# A nanobody against a bacterial DinB superfamily protein

The target is a bacterial protein of the DinB superfamily, or possibly one domain of it. Its site combines several helices with neighboring loops and exposes aromatic, polar and basic side chains.

Target sequence: MPRPKTKTELLSQSTENLDKLNGLINSLSLEEQLRDFETPTMNRNIRDVLAHLHHWHLMFLGWYTEGMDGGRPAIPAKGYNWRTLPDLNREIWKKYQDHSLESIRKAFSNSHAEVTNLVQHHSQEELFERKRYAWTGNNAMAAYIIGVLSSHYVWALKLIKKGKKQKKGGN

Starting nanobody: QVQLVESGGGLVQPGGRLRLSCAASGFIDYFFAMQWYRQSPGTERELVAAIATGVDDTDYGDSVKGRFTISRDNAKTTVYLEMNSLKPEDTATYYCSALDDEDEYWGRGTQVTVSS

Modelled complex:
């Protein structure tokens, strides 16, 4: 799926990928939804994957709120840079270990809606014009949004598909 | 499956220039870091430069600041390292690397030799 270049593409690709992600999860029995993946990764199961996506929504919303209010948010997070993403993602993983899949699905759905509502309230230019806001530096705001919506969901789909067994032969 | 292919290495005189390329395939363009590392015989790998995928946030090793520039072709998922004012101590095998949320990927490397 090509990187979205317009507000319309960003919204439509994000919705399409969300629908694919929910469709994949809903195609599994509850037992399969809860079971750890066959190949071990840090994100061991569907709950971990969705919690990761949800937390990145919250991080973007935090950057946006602080930045649009004239602040200078620490991006990606205080004490981290883009080279230390694995360390950051391990800290994120730790935060949600006591949460149920059901509660995380609800939280993820709500944070997805919150980010997409934000996108709907901005013009094409406000989202895609580079260097428009001090807090985004040399980037367009959309570069960060693509990273937490449309493109991030493709990663989640691939990880869940890889982690689940496929039937051998035809039924 | 992510694959990283480096190119552009070679022999160059001190003060010269080279441009390295790293072509990524199977890569999903979100919050990954793509990086250049280098290693001389008998040393540990040293970070040269990094760029966040999907945005233009960059980072550089102290020994190359002001001489090297990392950049990215977002349309083709290709990362470049422009090397200027090359010195004999820049002689090394240069490796392209990518980090996703879970995994670290490495290319096979390309040799850069700076010699009279």
């Amino acid at each position: 799926m090509p990187r979205p270049k317009t507000k319309t593409e960003l919204l439509s690709q994000s919705t399409e990928n969300l629908d694919k992600l929910n469709g994949l999860i809903n195609s599994l029995s509850l037992e399969e939804q809860l079971r750890d993946f066959e190949t071990p990764t840090m994100n061991r199961n569907i709950r971990d994957v969705l919690a990761h996506l949800h937390h990145w929504h919250l991080m973007f919303l935090g950057w946006y709120t602080e930045g649009m209010d004239g602040g200078r948010p620490a991006i990606p997070a205080k004490g981290y840079n883009w080279r230390t993403l694995p360390d950051l993602n391990r800290e994120i993983w730790k935060k949600y270990q006591d949460h149920s899949l059901e509660s995380i699905r609800k939280a993820f759905s709500n944070s997805h809606a919150e980010v997409t509502n934000l996108v709907q309230h901005h013009s094409q230019e406000e989202l895609f014009e580079r260097k428009r806001y001090a807090w985004t530096g040399n980037n367009a705001m959309a570069a960060y949004i693509i990273g937490v919506l449309s493109s991030h969901y493709v990663w989640a789909l691939k990880l869940i598909k890889k982690g689940k067994k496929q039937k051998k032969g035809g039924n | 499956q992510v694959q990283l292919v480096e190119s552009g290495g070679g022999l160059v005189q001190p003060g010269g220039r080279l441009r390295l390329s790293c072509a990524a395939s199977g890569f999903i363009d979100y919050f990954f870091a793509m990086q250049w590392y280098r290693q001389s015989p008998g040393t540990e790998r040293e970070l040269v430069a990094a760029i966040a995928t999907g945005v233009d946030d960059t980072d550089y090793g102290d020994s190359v600041k002001g001489r090297f520039t990392i950049s990215r072709d977002n349309a083709k998922t290709t990362v470049y390292l422009e090397m200027n004012s090359l010195k004999p101590e820049d002689t090394a095998t240069y490796y392209c690397s990518a980090l996703d949320d879970e995994d670290e990927y490495w290319g096979r490397g390309t040799q850069v030799t700076v010699s009279s």

All structures here are computed, and every effect on binding is inferred from those models rather than measured. Numbering is sequential along each chain and follows no antibody scheme. Mutations always belong to the binder, and each variant is compared with the parent sequence, the best design up to that point.

At the start, the binder's CDR1 loop lies against target Val154 and Trp155. CDR2 meets target Trp82 and Arg83, while CDR3 reaches target His52, Asn89, His152 and the loop around Asn43.

## The loop around target Asn43

The first variant carries G26E and E102Y, and the predicted call is reduced binding. In CDR1, Glu26 forms a salt bridge with target Lys158, where glycine has no steady contact. In CDR3, Tyr102 rests on target Met42 and Asn89 but gives up glutamate's hydrogen bonds to Asn43 and the Met42–Asn43 backbone. That loss may outweigh the new charge pair.

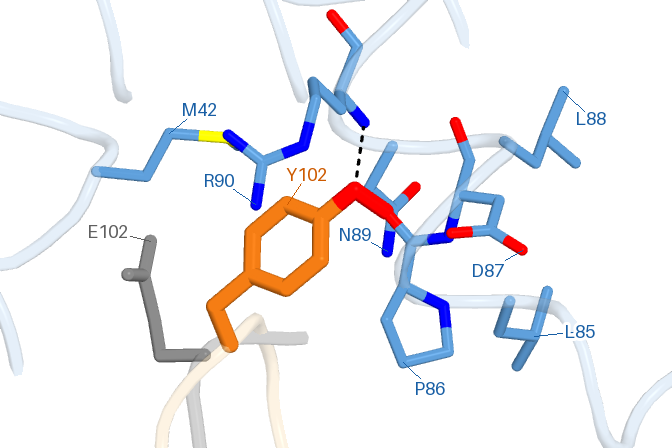
E102Y near target Met42 and Asn89, with the old side chain gray, the new one orange and target residues blue. Each close-up shows one of several predicted models, with close polar atoms joined by dashes; only those that persist from model to model count as bonds in the text.

## The tip of CDR2

Given V55N and D57F, the model expects greatly diminished binding. In the parent, Val55 nestles among target Trp82, Asn139, Ala143 and Tyr144, and Asp57 hydrogen-bonds to Trp82 and Asn139. The variant cannot be placed reliably on the target, and either mutation could be responsible.

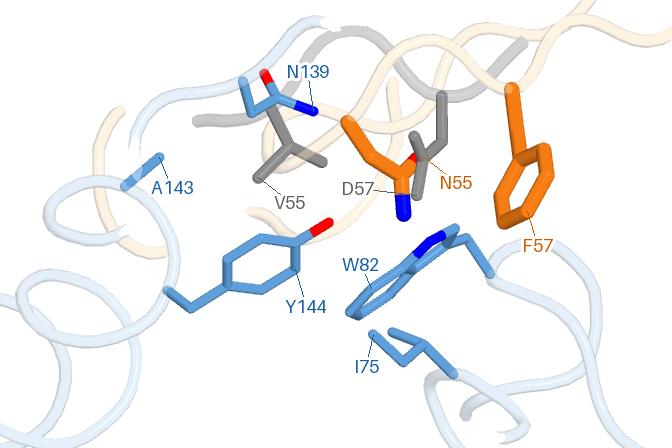
V55N and D57F with target Trp82, Asn139, Ala143 and Tyr144.

The predicted outcome of F31L with V55E is a large loss of binding. Again no dependable complex emerges. Phe31, in CDR1, has no steady target contact, so suspicion falls on position 55, where a carboxylate would be costly to bury in valine's largely nonpolar niche.

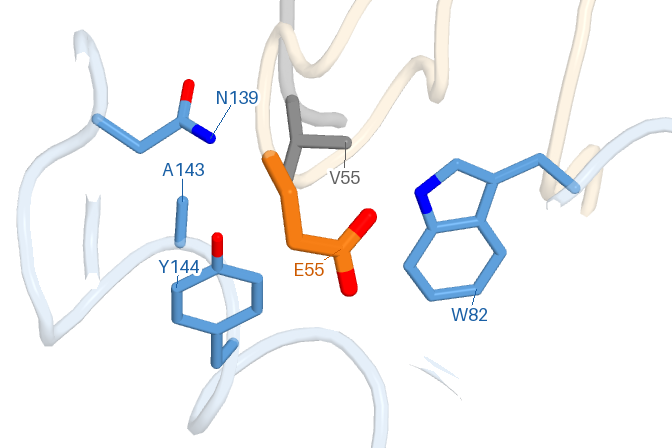
V55E among target Trp82, Asn139, Ala143 and Tyr144.

## The histidine pocket

For D101R with E102M, the prediction is weaker binding. Asp101, in CDR3, hydrogen-bonds to target His52, Asn89 and His152 and lies against Trp155. Arginine stays in this pocket and extends to target Ser151 and the Gly147 backbone. Met102 touches the target's Asn43 loop without hydrogen-bonding to it, which, as with tyrosine, may be the cost.

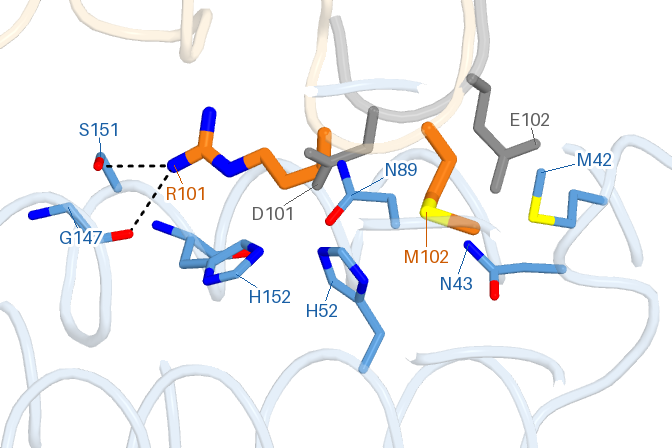
D101R and E102M with target Met42, Asn43, His52, Asn89, Gly147, Ser151 and His152.

Given F31A and D101T, the model expects essentially unaltered binding. Ala31, like phenylalanine, makes no steady contact. Thr101 still lies against target His52 and Trp155 but hydrogen-bonds only to His52, suggesting that aspartate's charge and fuller bonding are dispensable.

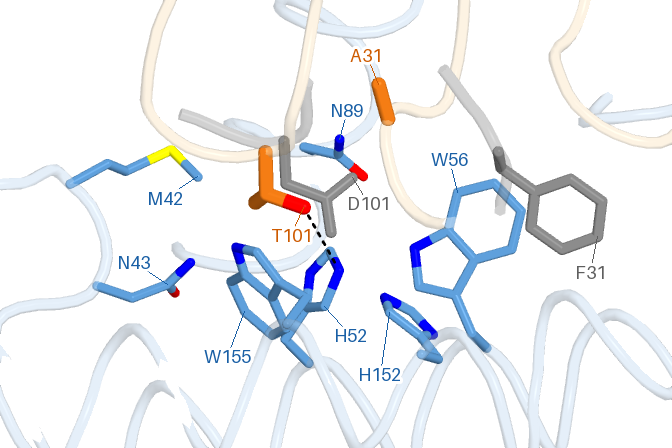
D101T and F31A with target His52, Asn89, His152 and Trp155.

The computed outcome of Q35S with D101H is no real change in binding. Shortening Gln35, at the end of CDR1, removes only a glancing contact with target Arg83. His101 hydrogen-bonds to target His52 and His152 and keeps the Trp155 contact, so the pocket seems to accommodate a ring.

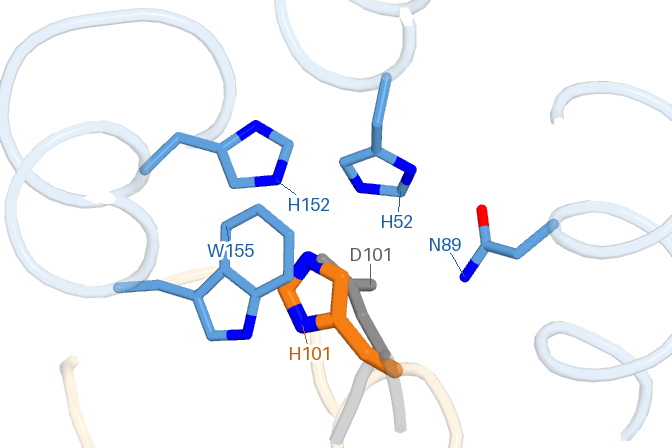
D101H beside target His52, Asn89, His152 and Trp155.

## CDR1 and the flank of target Trp82

With F31S and A52S, the predicted call is reduced binding. The binding geometry becomes uncertain. Ala52, in CDR2, sits against target Trp82, where a hydroxyl may be unwelcome. Ser31 could instead unsettle CDR1, although alanine appears tolerated there.

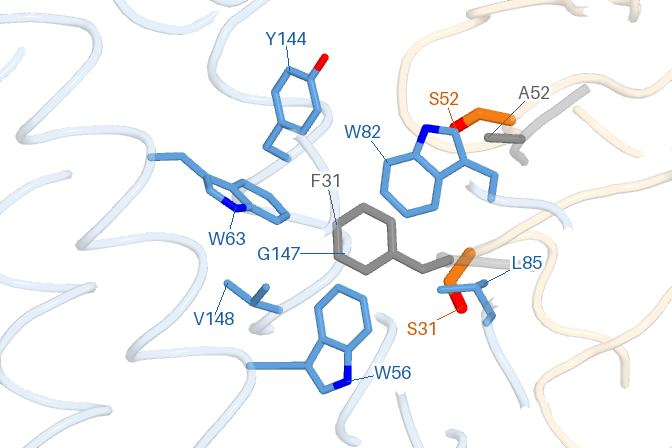
F31S and A52S, laid onto the parent's pose, near target Trp82, Leu85 and Tyr144.

Given I28V, expected binding is about the same. Isoleucine in CDR1 leans on target Val154, whereas the shorter valine only brushes Lys158. The Val154 contact seems to contribute little.

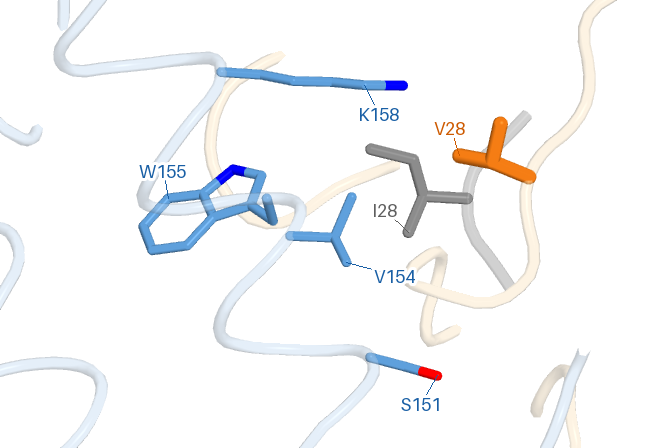
I28V near target Val154, Trp155 and Lys158.

## CDR3 and its surroundings

The predicted outcome of D101E is no appreciable change in binding. Glutamate reproduces aspartate's hydrogen bonds to target His52, Asn89 and His152, so the pocket apparently has room for the extra methylene.

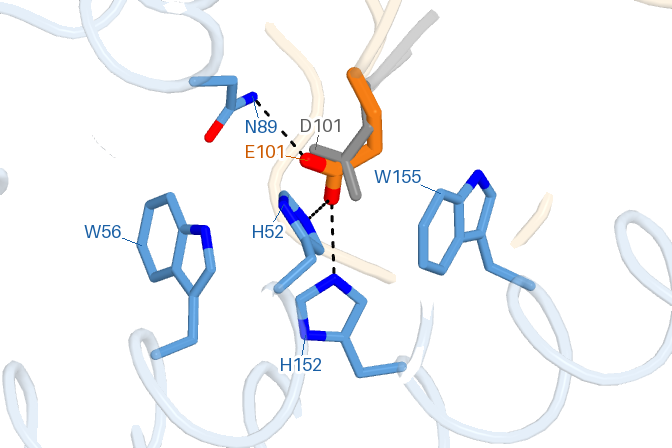
D101E with target His52, Asn89, His152 and Trp155.

For D101Q with E102S, the prediction is similar binding. Neutral Gln101 keeps the same hydrogen-bond partners. Ser102 loses contact with target Trp155 and Leu159 but hydrogen-bonds to Thr41 and Asn43. Polar bonding to this loop may matter more than length or charge.

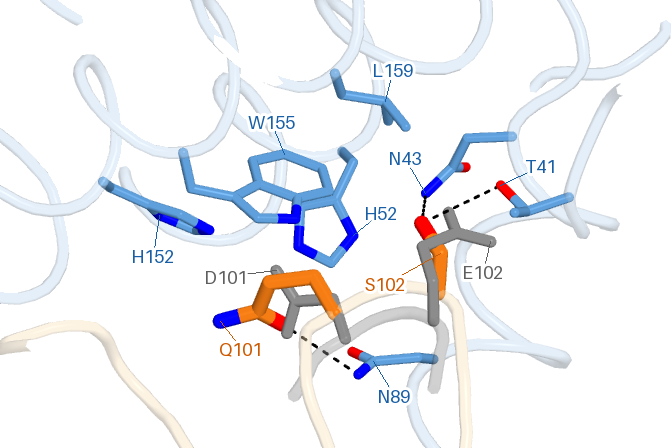
D101Q and E102S with target Thr41, Asn43, His52, Asn89, His152 and Trp155.

Given A50D and D101E, the model expects diminished binding. Glu101 keeps its hydrogen bonds and is neutral alone, which implicates Asp50 in CDR2. It forms a salt bridge with target Arg83, which alanine only grazes, but binder Leu99 loses contact with target Pro86. The charge pair may not repay the cost of stripping water from a carboxylate.

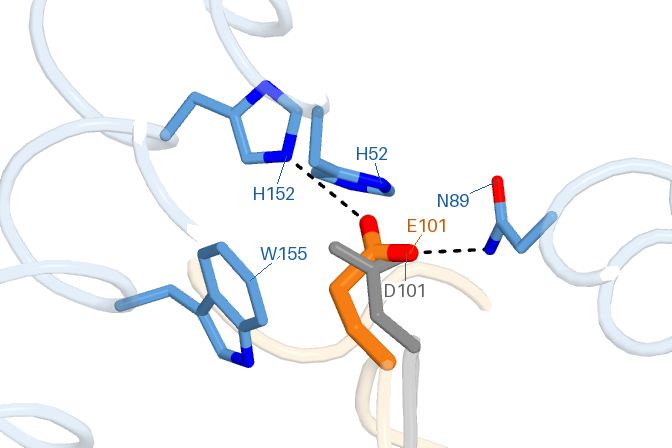
D101E beside target His52, Asn89, His152 and Trp155.

The predicted outcome of D101P with E102D is a gain in binding. Pro101 gives up aspartate's side-chain hydrogen bonds yet stays against target His52 and Trp155. Asp102 keeps glutamate's bonds to target Asn43 and the loop backbone and adds one to Thr41. Proline may stiffen CDR3 while aspartate fastens it, though their contributions cannot be separated. This variant becomes the parent sequence.

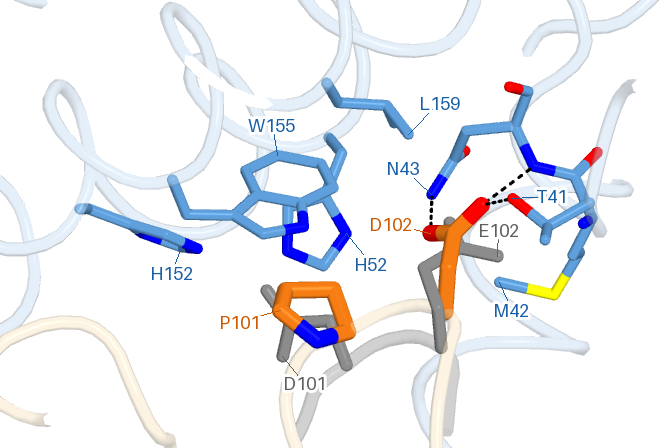
E102D and D101P with target Thr41, Met42, Asn43, His52, His152 and Trp155.

With F27V and D102Y, the predicted call is sharply reduced binding. No trustworthy arrangement of the complex is found. The variant removes both the CDR1 ring that rests on target Met1 and Val154 and the carboxylate that holds the Asn43 loop. Tyr102 again accompanies a loss, but Val27 may share responsibility.

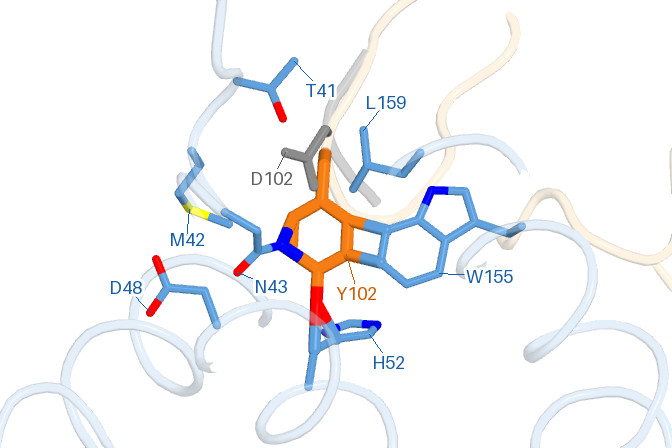
D102Y near target Thr41, Met42, Asn43 and Trp155.

## The surface around target Trp82

Given D57W, the model expects greatly improved binding. In the current parent, Asp57 touches target Trp82 and hydrogen-bonds to Asn139 and Tyr144. Tryptophan instead spreads across target Asn81, Trp82 and Arg83, and this broad contact plausibly outweighs the lost polar bonds. Nearby, binder Asp56 trades a salt bridge with target Arg130 for a hydrogen bond to Asn138. The result also hints that the earlier V55N/D57F loss owes more to asparagine than to an aromatic ring at 57. D57W joins the parent sequence.

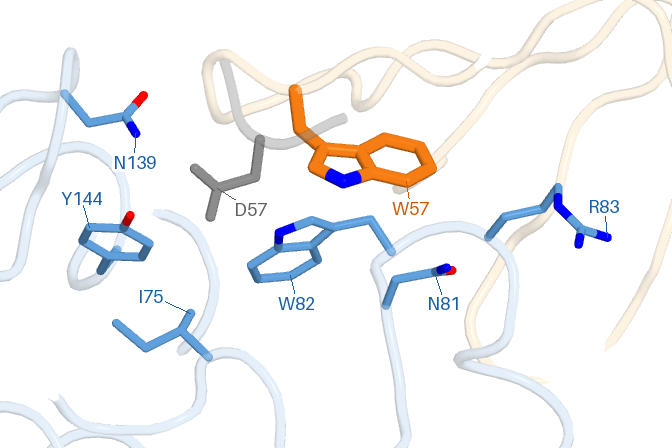
D57W with target Asn81, Trp82, Arg83, Asn139 and Tyr144.

The computed outcome of V55F with D56S is a loss of binding. Phe55 keeps target Trp82 but loses valine's contacts with Asn139 and Tyr144, perhaps because it is too large for the niche. Ser56 retains the backbone hydrogen bond to target Asn139 but lets go of Asn138. Either could explain the decline.

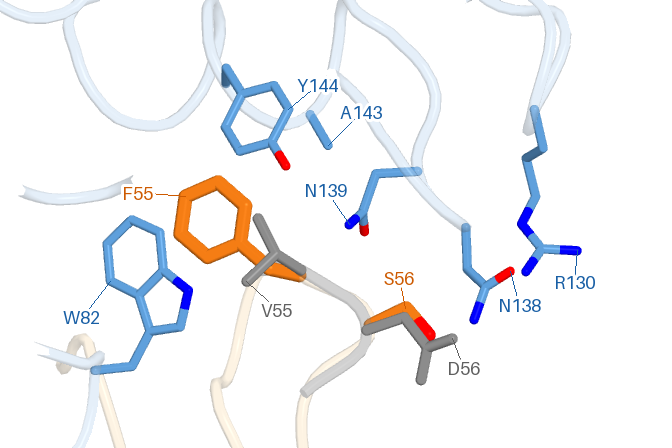
V55F and D56S with target Trp82, Asn138, Asn139 and Tyr144.

## From target Arg83 to His152

For F32R with D103E, the predicted call is enhanced binding. Phe32, in CDR1, rests on target Leu85 and Pro86. Arginine keeps Leu85 and reaches onward to hydrogen-bond with target His152 and the Gly147 backbone, suiting a surface that is partly nonpolar and partly polar. Glu103, in CDR3, firms up a marginal contact with target Thr41. Arg32 makes the richer contacts, but neither mutation is tested alone. Both enter the parent sequence.

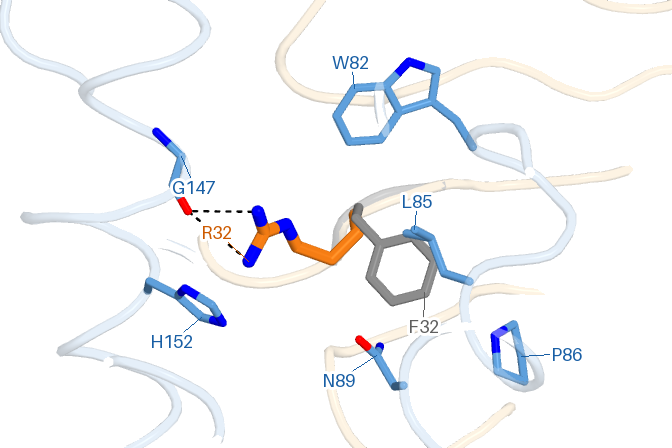
F32R near target Leu85, Pro86, Gly147 and His152.

Given D59N, the model expects virtually unaltered binding. The CDR2 salt bridge to target Arg83 fades to a slight touch, suggesting that this charge pair adds little.

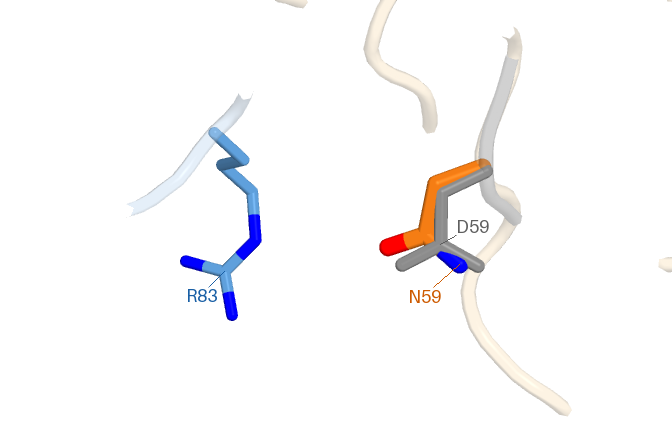
D59N beside target Arg83.

The predicted outcome of L99M with P101L is a large loss of binding. Met99, in CDR3, keeps leucine's contacts with target Arg83 and Pro86. Leu101 still meets target His52, His152 and Trp155, but the backbone hydrogen bond to Asn89 disappears, and binder Asp102 loses part of its hold on target Asn43 and Trp155. A shift in loop shape is plausible, though the contacts do not fully explain so large a drop.

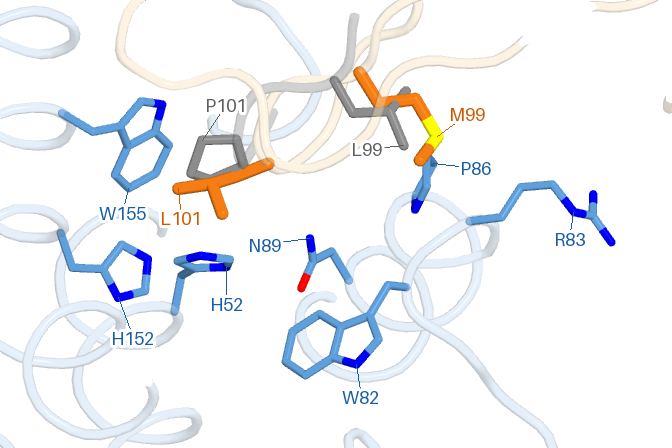
P101L and L99M with target His52, Arg83, Pro86, Asn89, His152 and Trp155.

## What the target asks of a binder

The best design carries F32R, D57W, D101P, E102D and D103E. Its modelled interface is confident, and its predicted binding far exceeds that of the starting nanobody.

Final sequence: QVQLVESGGGLVQPGGRLRLSCAASGFIDYFRAMQWYRQSPGTERELVAAIATGVDWTDYGDSVKGRFTISRDNAKTTVYLEMNSLKPEDTATYYCSALDPDEEYWGRGTQVTVSS

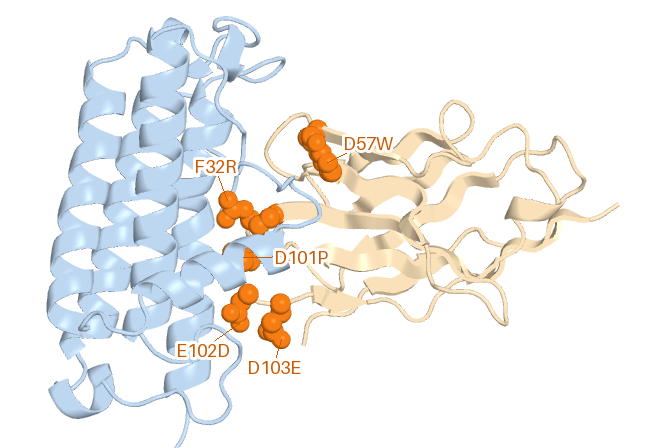
The final complex, with the target pale blue, the binder pale orange and side chains that differ from the start as orange spheres.

In CDR2, the predictions favor tryptophan at 57 across target Asn81, Trp82 and Arg83, the only gain traced to a single mutation. They also favor keeping small nonpolar side chains at 52 and 55 against target Trp82, with Asp56 bonded to target Asn138.

In CDR3, they favor proline at 101 against target His52, His152 and Trp155, paired with a short hydrogen-bonding residue at 102, preferably aspartate, for target Thr41 and Asn43. Position 101 also accepts several polar side chains. Arg32 in CDR1, reaching target Gly147 and His152, is favored together with Glu103.

The predictions argue against aspartate at 50 and, on evidence from paired mutations, against polar or bulky residues at 55, leucine at 101, and tyrosine or methionine at 102. Salt bridges to target Arg83 or Lys158 bring no evident predicted benefit, so close packing and well-placed hydrogen bonds appear the better priorities.